# Side-chain changes in a minibinder against 5-formyltetrahydrofolate cyclo-ligase

The target is 5-formyltetrahydrofolate cyclo-ligase from Bacillota.

Target sequence: MDKKVMRKEMLENRSKLTKKEIREKSNKIKEKLMRLEKFKEAQVIFSFISFGDEVDTHEIIKESLKLGKRVGVPVTIPEGRKLLVSELYDFDKELELGYYDILAPKEEYIREIHPKEIDVVLVPGVVFTPAGYRIGYGGGYYDRFFSKNKDIYKIGLCFDMQIADEIPIDLYDIPVDIIITEDRIIDCSKENY

Starting binder sequence: MILRYVELMEKFAREGLSPAEKKEAKEIQKKFDDAQMAAAIKHIFKFVKENGLSDEVLDFIFE

Here is the predicted structure of the unmutated complex.
């Protein structure tokens, strides 16, 4: 099936989730993540700031900060499709709402974390396979980031409905290491299909 | 730049775009991160549905 068709269909289907469903499913994902030994050990995490009907990372970020972890969030540099990882100290103070309720760091609070410092990255996506491959929104920012930072431990966060048996895979695609859904944790290194 | 992009996609949905406007939209789209792309797509889904328009604009977005 074509990636474009899969992306369109999944985004339409996910848009049907209610705010309550997103909150409940996201809380289950958060609970699984917080109990994961690899995440508990992580001192520096890089997390997306969720928007709309994505898995809600706002509470994950806030709880991580409360636990004393360092948290980086993405700042995009369109030239070269580059993600700058900016350290966040205070979710409520340092983020601002832009158009369409997009949250991003206020310019005065941008503090670069070098990618080599990152223990774990939380990875968004539209479709994931059990083998850890994903279809994103099409910008290629995470793919480029991973190509330059291949060894960072990658945790995909998605709703279970976003799991597909297979997707078209490019030879250079880099899979995530595990996927957490509201229903399960998938160890992508053990996938056999 | 997200406001201009949404304006172009709304116009696409209603009446289509000129080649120059399509190029402009794709140049803006190349600069979007996941959050900007997710927000734009969500808005356009709602716009198309509320106005009874074809979802062909989404095919253009995902080219």
């Amino acid at each position: 099936m074509d990636k474009k068709v899969m992306r369109k269909e999944m985004l339409e289907n996910r848009s049907k989730l209610t705010k309550k469903e997103i909150r409940e499913k996201s809380n289950k994902i958060k609970e699984k993540l917080m109990r994961l030994e690899k995440f508990k050990e992580a001192q520096v995490i890089f997390s997306f700031i969720s928007f709309g009907d994505e898995v809600d990372t706002h509470e994950i970020i806030k709880e991580s900060l409360k636990l004393g972890k360092r948290v980086g969030v993405p700042v995009t540099i369109p030239e070269g499709r580059k993600l700058l990882v900016s350290e966040l100290y205070d979710f409520d103070k340092e983020l601002e709402l832009g158009y369409y309720d997009i949250l991003a760091p206020k310019e005065e609070y941008i503090r670069e974390i070098h990618p080599k410092e990152i223990d774990v990255v939380l990875v968004p996506g539209v479709v994931f396979t059990p083998a850890g491959y994903r279809i994103g929104y099409g910008g290629g920012y995470y793919d480029r980031f991973f190509s330059k930072n291949k060894d960072i431990y990658k945790i995909g966060l998605c709703f279970d409905m976003q799991i597909a048996d297979e997707i078209p895979i490019d030879l250079y695609d880099i899979p995530v290491d595990i996927i957490i859904t509201e229903d399960r944790i998938i160890d992508c290194s053990k996938e056999n299909y | 730049m997200i406001l201009r992009y949404v304006e172009l996609m709304e116009k696409f949905a209603r009446e289509g775009l000129s080649p120059a406007e399509k190029k402009e939209a794709k140049e803006i789209q190349k600069k979007f991160d996941d959050a900007q792309m997710a927000a734009a797509i969500k808005h356009i889904f709602k716009f198309v549905k509320e106005n009874g328009l074809s979802d062909e604009v989404l095919d253009f977005i995902f080219e």

Every structure and every shift in binding described here is a computed prediction, not a measurement.

## Contacts with the target's Tyr100, Lys8 and Phe51

The first variant combines L3E and H43S. In the starting design, binder Leu3 rests against target Tyr99 and Tyr100, and binder His43 also touches Tyr100. Predicted affinity is essentially unchanged, so the starting design remains the current lead. Glu3 keeps only the Tyr99 contact, while Ser43 still reaches Tyr100. This tyrosine patch seems to tolerate some variation in its partners.

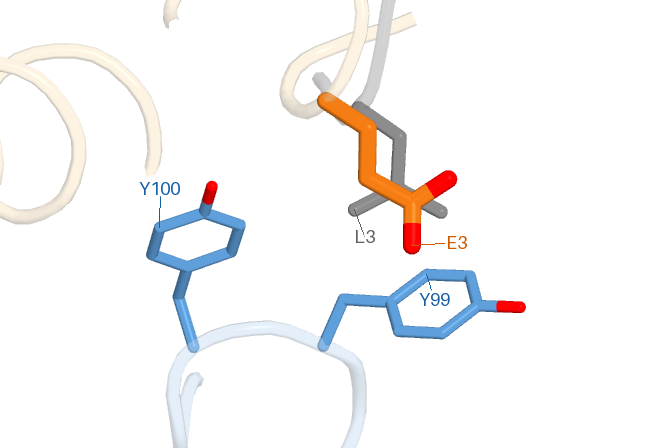
L3E beside target Tyr99 and Tyr100, with the old side chain in gray, the new one in orange and target residues in blue. The close-ups each come from a single predicted structure, whose polar contacts are dashed; the text goes by what most predictions agree on, which may be fewer bonds.

Next is L58S, in the binder's fourth helix, where leucine lies against target Lys8. Predicted affinity holds steady, and Leu58 stays. The serine forms a hydrogen bond to Lys8, which plausibly offsets the lost nonpolar contact: lysine offers both a hydrocarbon stem and a polar tip.

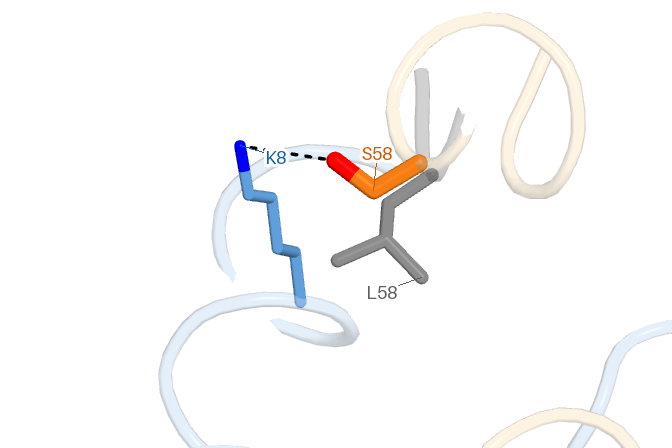
L58S next to target Lys8.

A39G and D55T come together. Ala39, in the binder's third helix, sits against target Phe51 and Ile102, while the binder's loop residue Asp55 touches target Lys8 and forms a salt bridge with it. Predicted affinity decreases, and neither change is kept. The complex cannot be modelled reliably, so the new contacts are unknown. Glycine may loosen the helix and threonine cannot supply a negative charge, so either could contribute.

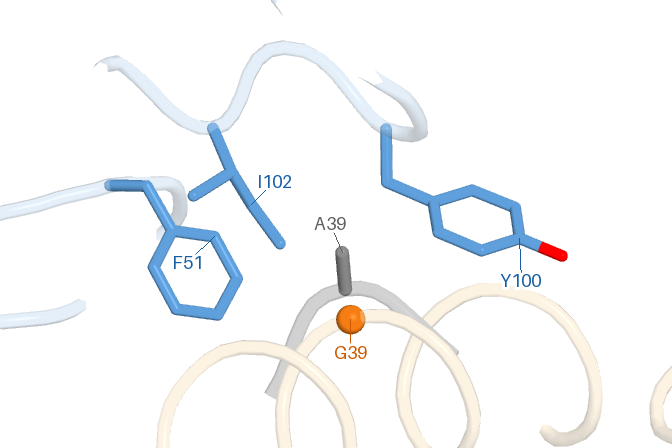
A39G with target Phe51, Tyr100 and Ile102.

## The target's N-terminal helix

F45M and F62H replace two binder phenylalanines. Phe45 contacts target Leu11 and Glu12, and Phe62 lies across target Lys4, Arg7, Lys8 and Leu11. Predicted affinity increases greatly, making this variant the current lead. Met45 touches Glu12, while His62 keeps Lys4, Arg7 and Lys8 and adds a backbone hydrogen bond with Arg7. Neither touches Leu11. This highly charged helix may suit a flexible chain and a polar ring better than two phenyl rings, although the share of each change is unknown.

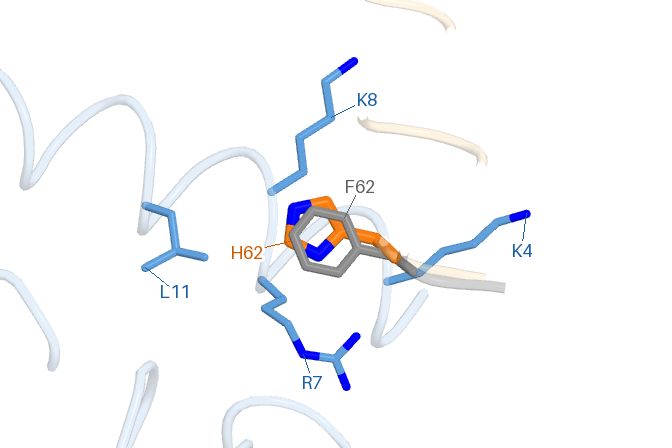
F62H among target Lys4, Arg7, Lys8 and Leu11.

On that background come Q36F and D55Y. Binder Gln36 touches target Ile102, and binder Asp55 pairs with target Lys8 while lying near the similarly charged Glu12. The result is a large decrease in predicted affinity, and both changes are dropped. Phe36 still meets Ile102, but Tyr55 only grazes Lys8. Losing the salt bridge is a likely cost, though the added bulk at position 36 may matter too.

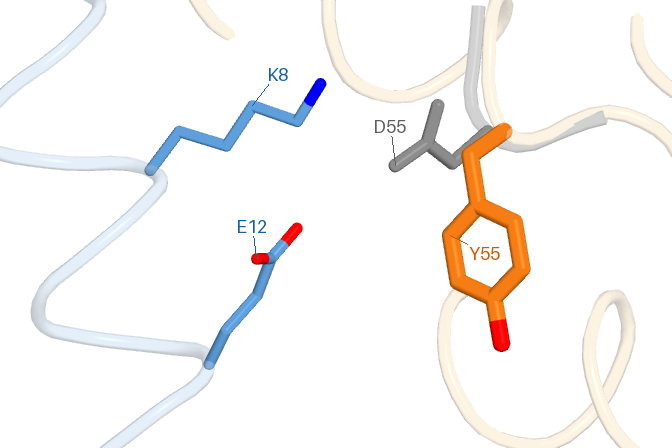
D55Y near target Lys8 and Glu12.

## Around the target's Thr76 and Tyr141

K31R alters a residue in the binder's second helix that touches target Pro78 and has a backbone hydrogen bond with target Tyr141. There is no appreciable shift in predicted affinity, so Lys31 remains. Arg31 preserves both contacts and adds a salt bridge to target Glu79. The extra ion pair may earn little because charged groups give up favorable interactions with water when they meet.

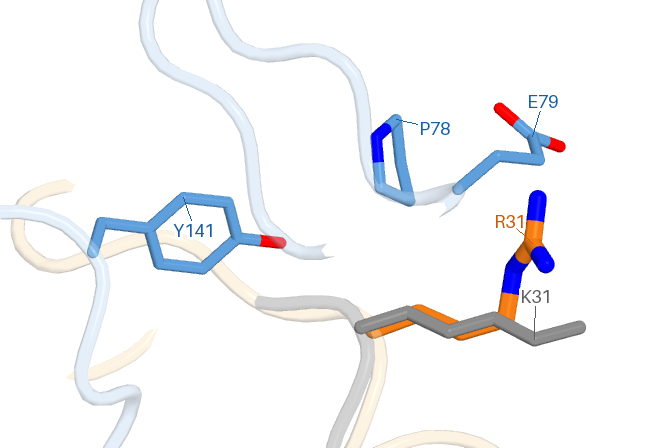
K31R with target Pro78, Glu79 and Tyr141.

The next variant carries D33L and Q36K. Asp33, in the binder loop before the third helix, hydrogen bonds to target Thr76 and lies against both Thr76 and Tyr141; binder Gln36 contacts target Ile102. Predicted affinity decreases sharply, and the current lead stands. No dependable bound arrangement emerges. Leucine might crowd the loop, or lysine might be poorly accommodated near Ile102, but these possibilities cannot be separated.

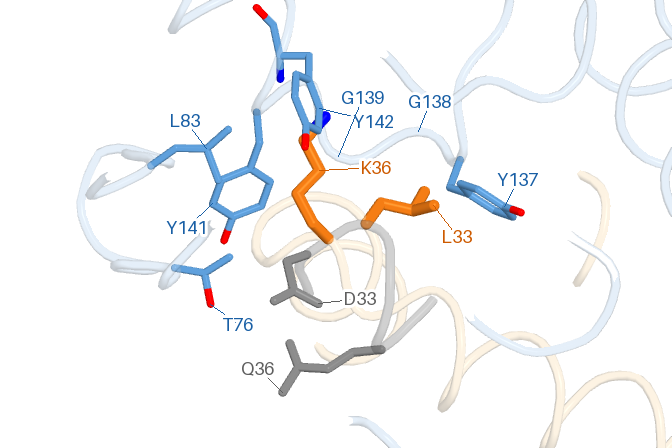
D33L and Q36K laid onto the earlier design's pose, with target residues including Thr76, Tyr137, Tyr141 and Tyr142.

K30Q is then paired with D33G. Binder Lys30 has a backbone hydrogen bond with target Arg81, and Asp33 makes the Thr76 and Tyr141 contacts just described. Predicted affinity increases, and both changes join the current lead. Gln30 merely brushes Arg81 and Tyr141, and Gly33 hardly reaches Thr76 and Tyr141, so the local contacts do not explain the gain. Glycine may let the loop adopt a more comfortable conformation. Elsewhere, binder Asp55 is no longer close to target Glu12, which could ease charge repulsion.

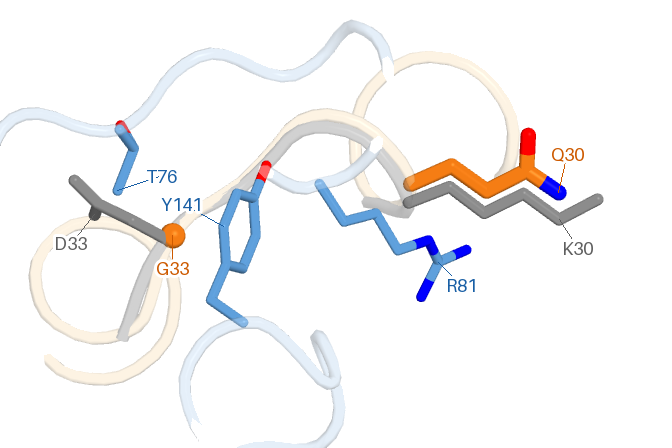
D33G and K30Q beside target Thr76, Arg81 and Tyr141.

## The binder's third helix and its surroundings

L3W and A38R enlarge two binder side chains: Leu3, against target Tyr99 and Tyr100, and Ala38, against target Tyr137. A steep decrease in predicted affinity follows, and the pair is discarded. The binder's placement is too uncertain to read contacts from. A long, charged arginine may fit badly beside Tyr137, or tryptophan may be too bulky for the tyrosine patch.

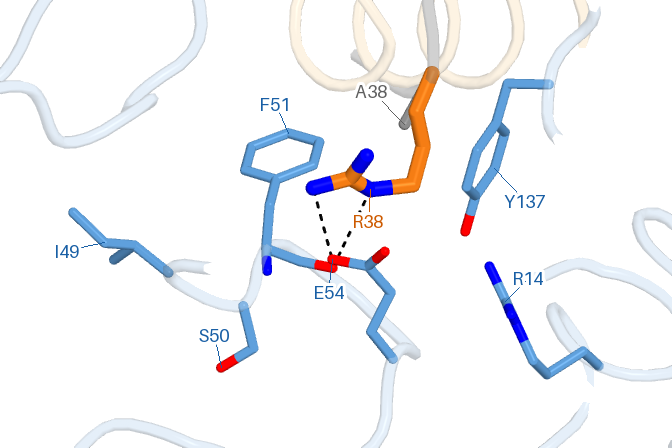
A38R with nearby target residues including Arg14, Phe51, Glu54 and Tyr137.

A38L changes only that alanine next to target Tyr137. With it, predicted affinity increases, and the variant becomes the current lead. Leu38 retains Tyr137 and reaches target Phe51 and Glu54, suggesting that it fills space a methyl group leaves empty and gives the aromatic rings a nonpolar partner. Its neighbors adjust as well. Binder Ala35 now touches target Ile102, and binder Lys42 leaves Phe51 to lie against target Asp53 and form a salt bridge with it.

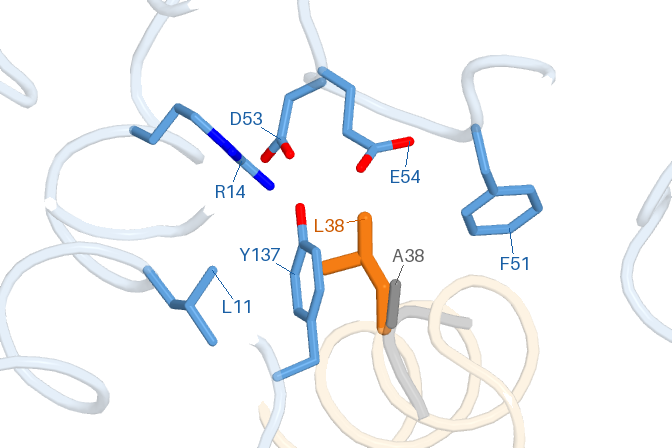
A38L among target residues including Phe51, Asp53, Glu54 and Tyr137.

F32I and M45F follow. Binder Phe32 is a loop residue with only a glancing contact to target Tyr141, while binder Met45 rests on target Glu12. Predicted affinity decreases, so Phe32 and Met45 are retained. Ile32 and Phe45 touch the same partners as before, but binder Lys42 loses its close fit against target Asp53. The result is consistent with a preference for methionine at position 45, although the loop change could also be responsible.

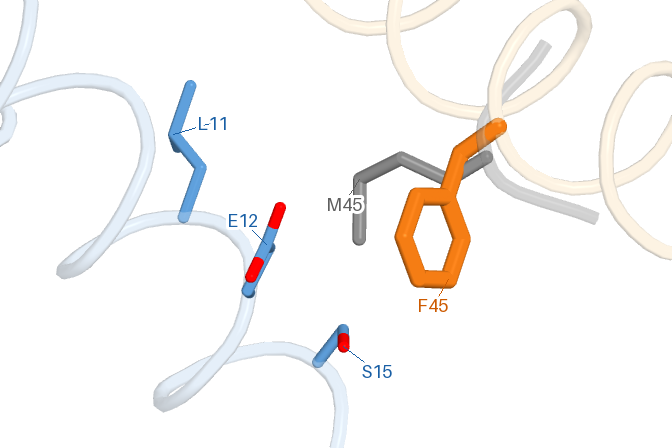
M45F alongside target Leu11, Glu12 and Ser15.

D34L and M37I sit near the start of the third helix. Binder Asp34 lies against target Tyr137 and Tyr142, and binder Met37 also meets Tyr137. Here predicted affinity decreases greatly, and neither change is carried forward. There is no trustworthy model of the bound variant. Aspartate often stabilizes the first turn of a helix, and beta-branched isoleucine is less adaptable than methionine, so either change might disturb how this segment meets the tyrosines.

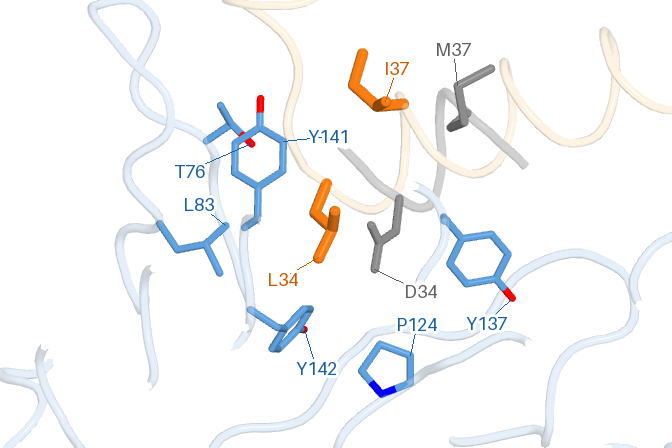
D34L and M37I with target residues including Pro124, Tyr137, Tyr141 and Tyr142.

A39I replaces a binder alanine that, in the current lead, touches target Phe51, Tyr100 and Ile102. This single change brings a large decrease in predicted affinity, so Ala39 stays. Ile39 contacts the same residues, but binder Gln36 loses its contact with Ile102. The likely explanation is that alanine already fills the available room, and a larger, branched side chain nudges the helix out of place.

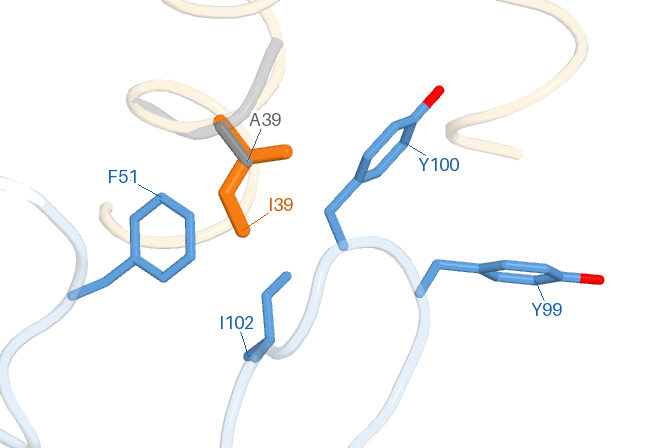
A39I beside target Phe51, Tyr99, Tyr100 and Ile102.

Q36E puts a negative charge where binder Gln36 lies against target Ile102. Predicted affinity stays about level, and the current lead keeps glutamine. Glu36 maintains the Ile102 contact, probably because the two side chains have nearly the same shape and share a short hydrocarbon stem.

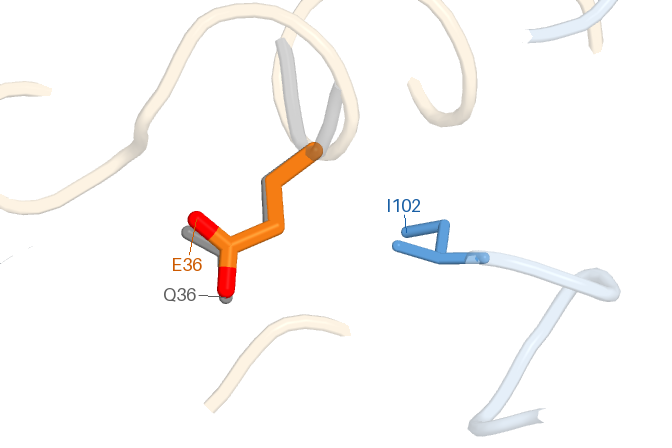
Q36E next to target Ile102.

## Contacts with the target's Asp53, Arg7 and Tyr100

K42M is combined with H62A. Binder Lys42 touches target Asp53 and forms a salt bridge with it. Binder His62 covers target Lys4, Arg7 and Lys8, with a backbone hydrogen bond to Arg7. For this pair predicted affinity decreases, and the current lead is retained. Met42 spreads across target Phe51, Gly52 and Asp53 but cannot pair charges, while Ala62 only skims Lys4 and Arg7 and lacks the hydrogen bond. Methionine's broader contact apparently does not make up for the losses at one or both sites.

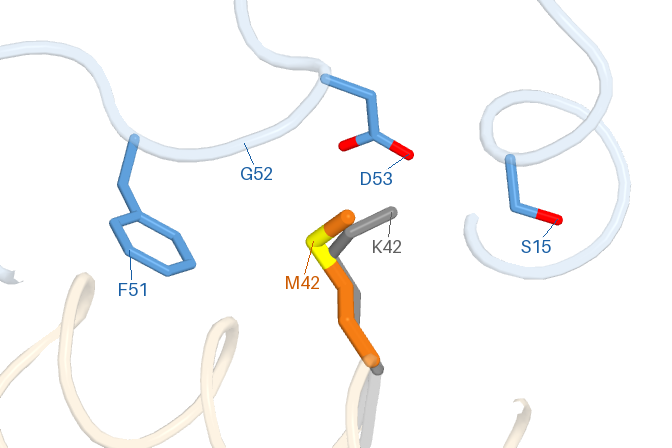
K42M with target Ser15, Phe51, Gly52 and Asp53.

V6M lengthens a side chain in the binder's first helix that touches target Tyr100. Predicted affinity is much the same, and Val6 is kept. Met6 also contacts Tyr100, but binder Leu3 no longer does, so the change seems to trade one contact for another.

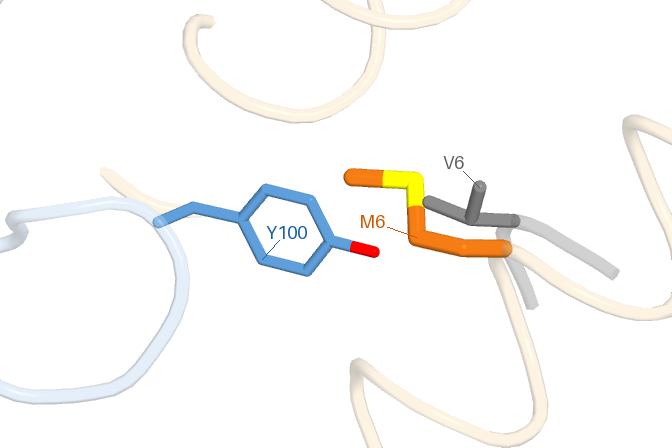
V6M beside target Tyr100.

## The interface as a whole

The best design overall is the variant that introduces A38L. It carries K30Q, D33G, A38L, F45M and F62H, its predicted affinity is far higher than that of the start, and its interface is modelled with confidence.

Final binder sequence: MILRYVELMEKFAREGLSPAEKKEAKEIQQKFGDAQMLAAIKHIMKFVKENGLSDEVLDFIHE

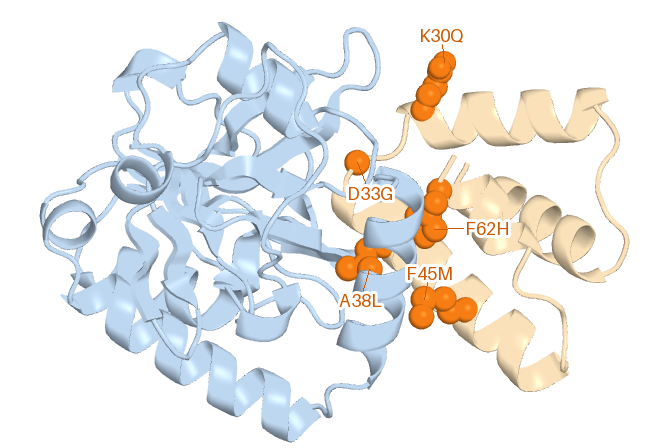
The whole final complex, with the target in pale blue, the binder in pale orange and side chains that differ from the start as orange spheres.

The predictions favor a third helix closely fitted to target Phe51, Tyr100, Ile102 and Tyr137. The clearest evidence comes from single changes at adjacent binder positions: 38 does better with the larger, nonpolar leucine, whereas 39 strongly prefers alanine to isoleucine. Binder Asp34 and Met37 are worth preserving against the target's tyrosines, though they are tested only together.

Around this center, the predictions favor side chains suited to a charged surface. Binder Lys42 pairs with target Asp53, binder Asp55 and Asp59 pair with target Lys8, and binder Met45 and His62 lie along the target's N-terminal helix. Glycine at binder position 33, together with glutamine at 30, is also favored. These preferences rest on paired changes, and Asp59 is never varied, so each is less certain individually.

The binder's first helix covers target Tyr99 and Tyr100 and accepts moderate substitutions with no predicted gain, as do Lys31 and Leu58, and position 36 takes glutamine or glutamate. The predictions argue against added bulk at position 39 and, more tentatively, against glycine at 39, arginine at 38, leucine at 33 or 34, alanine at 62, and removing the charges at 42 and 55.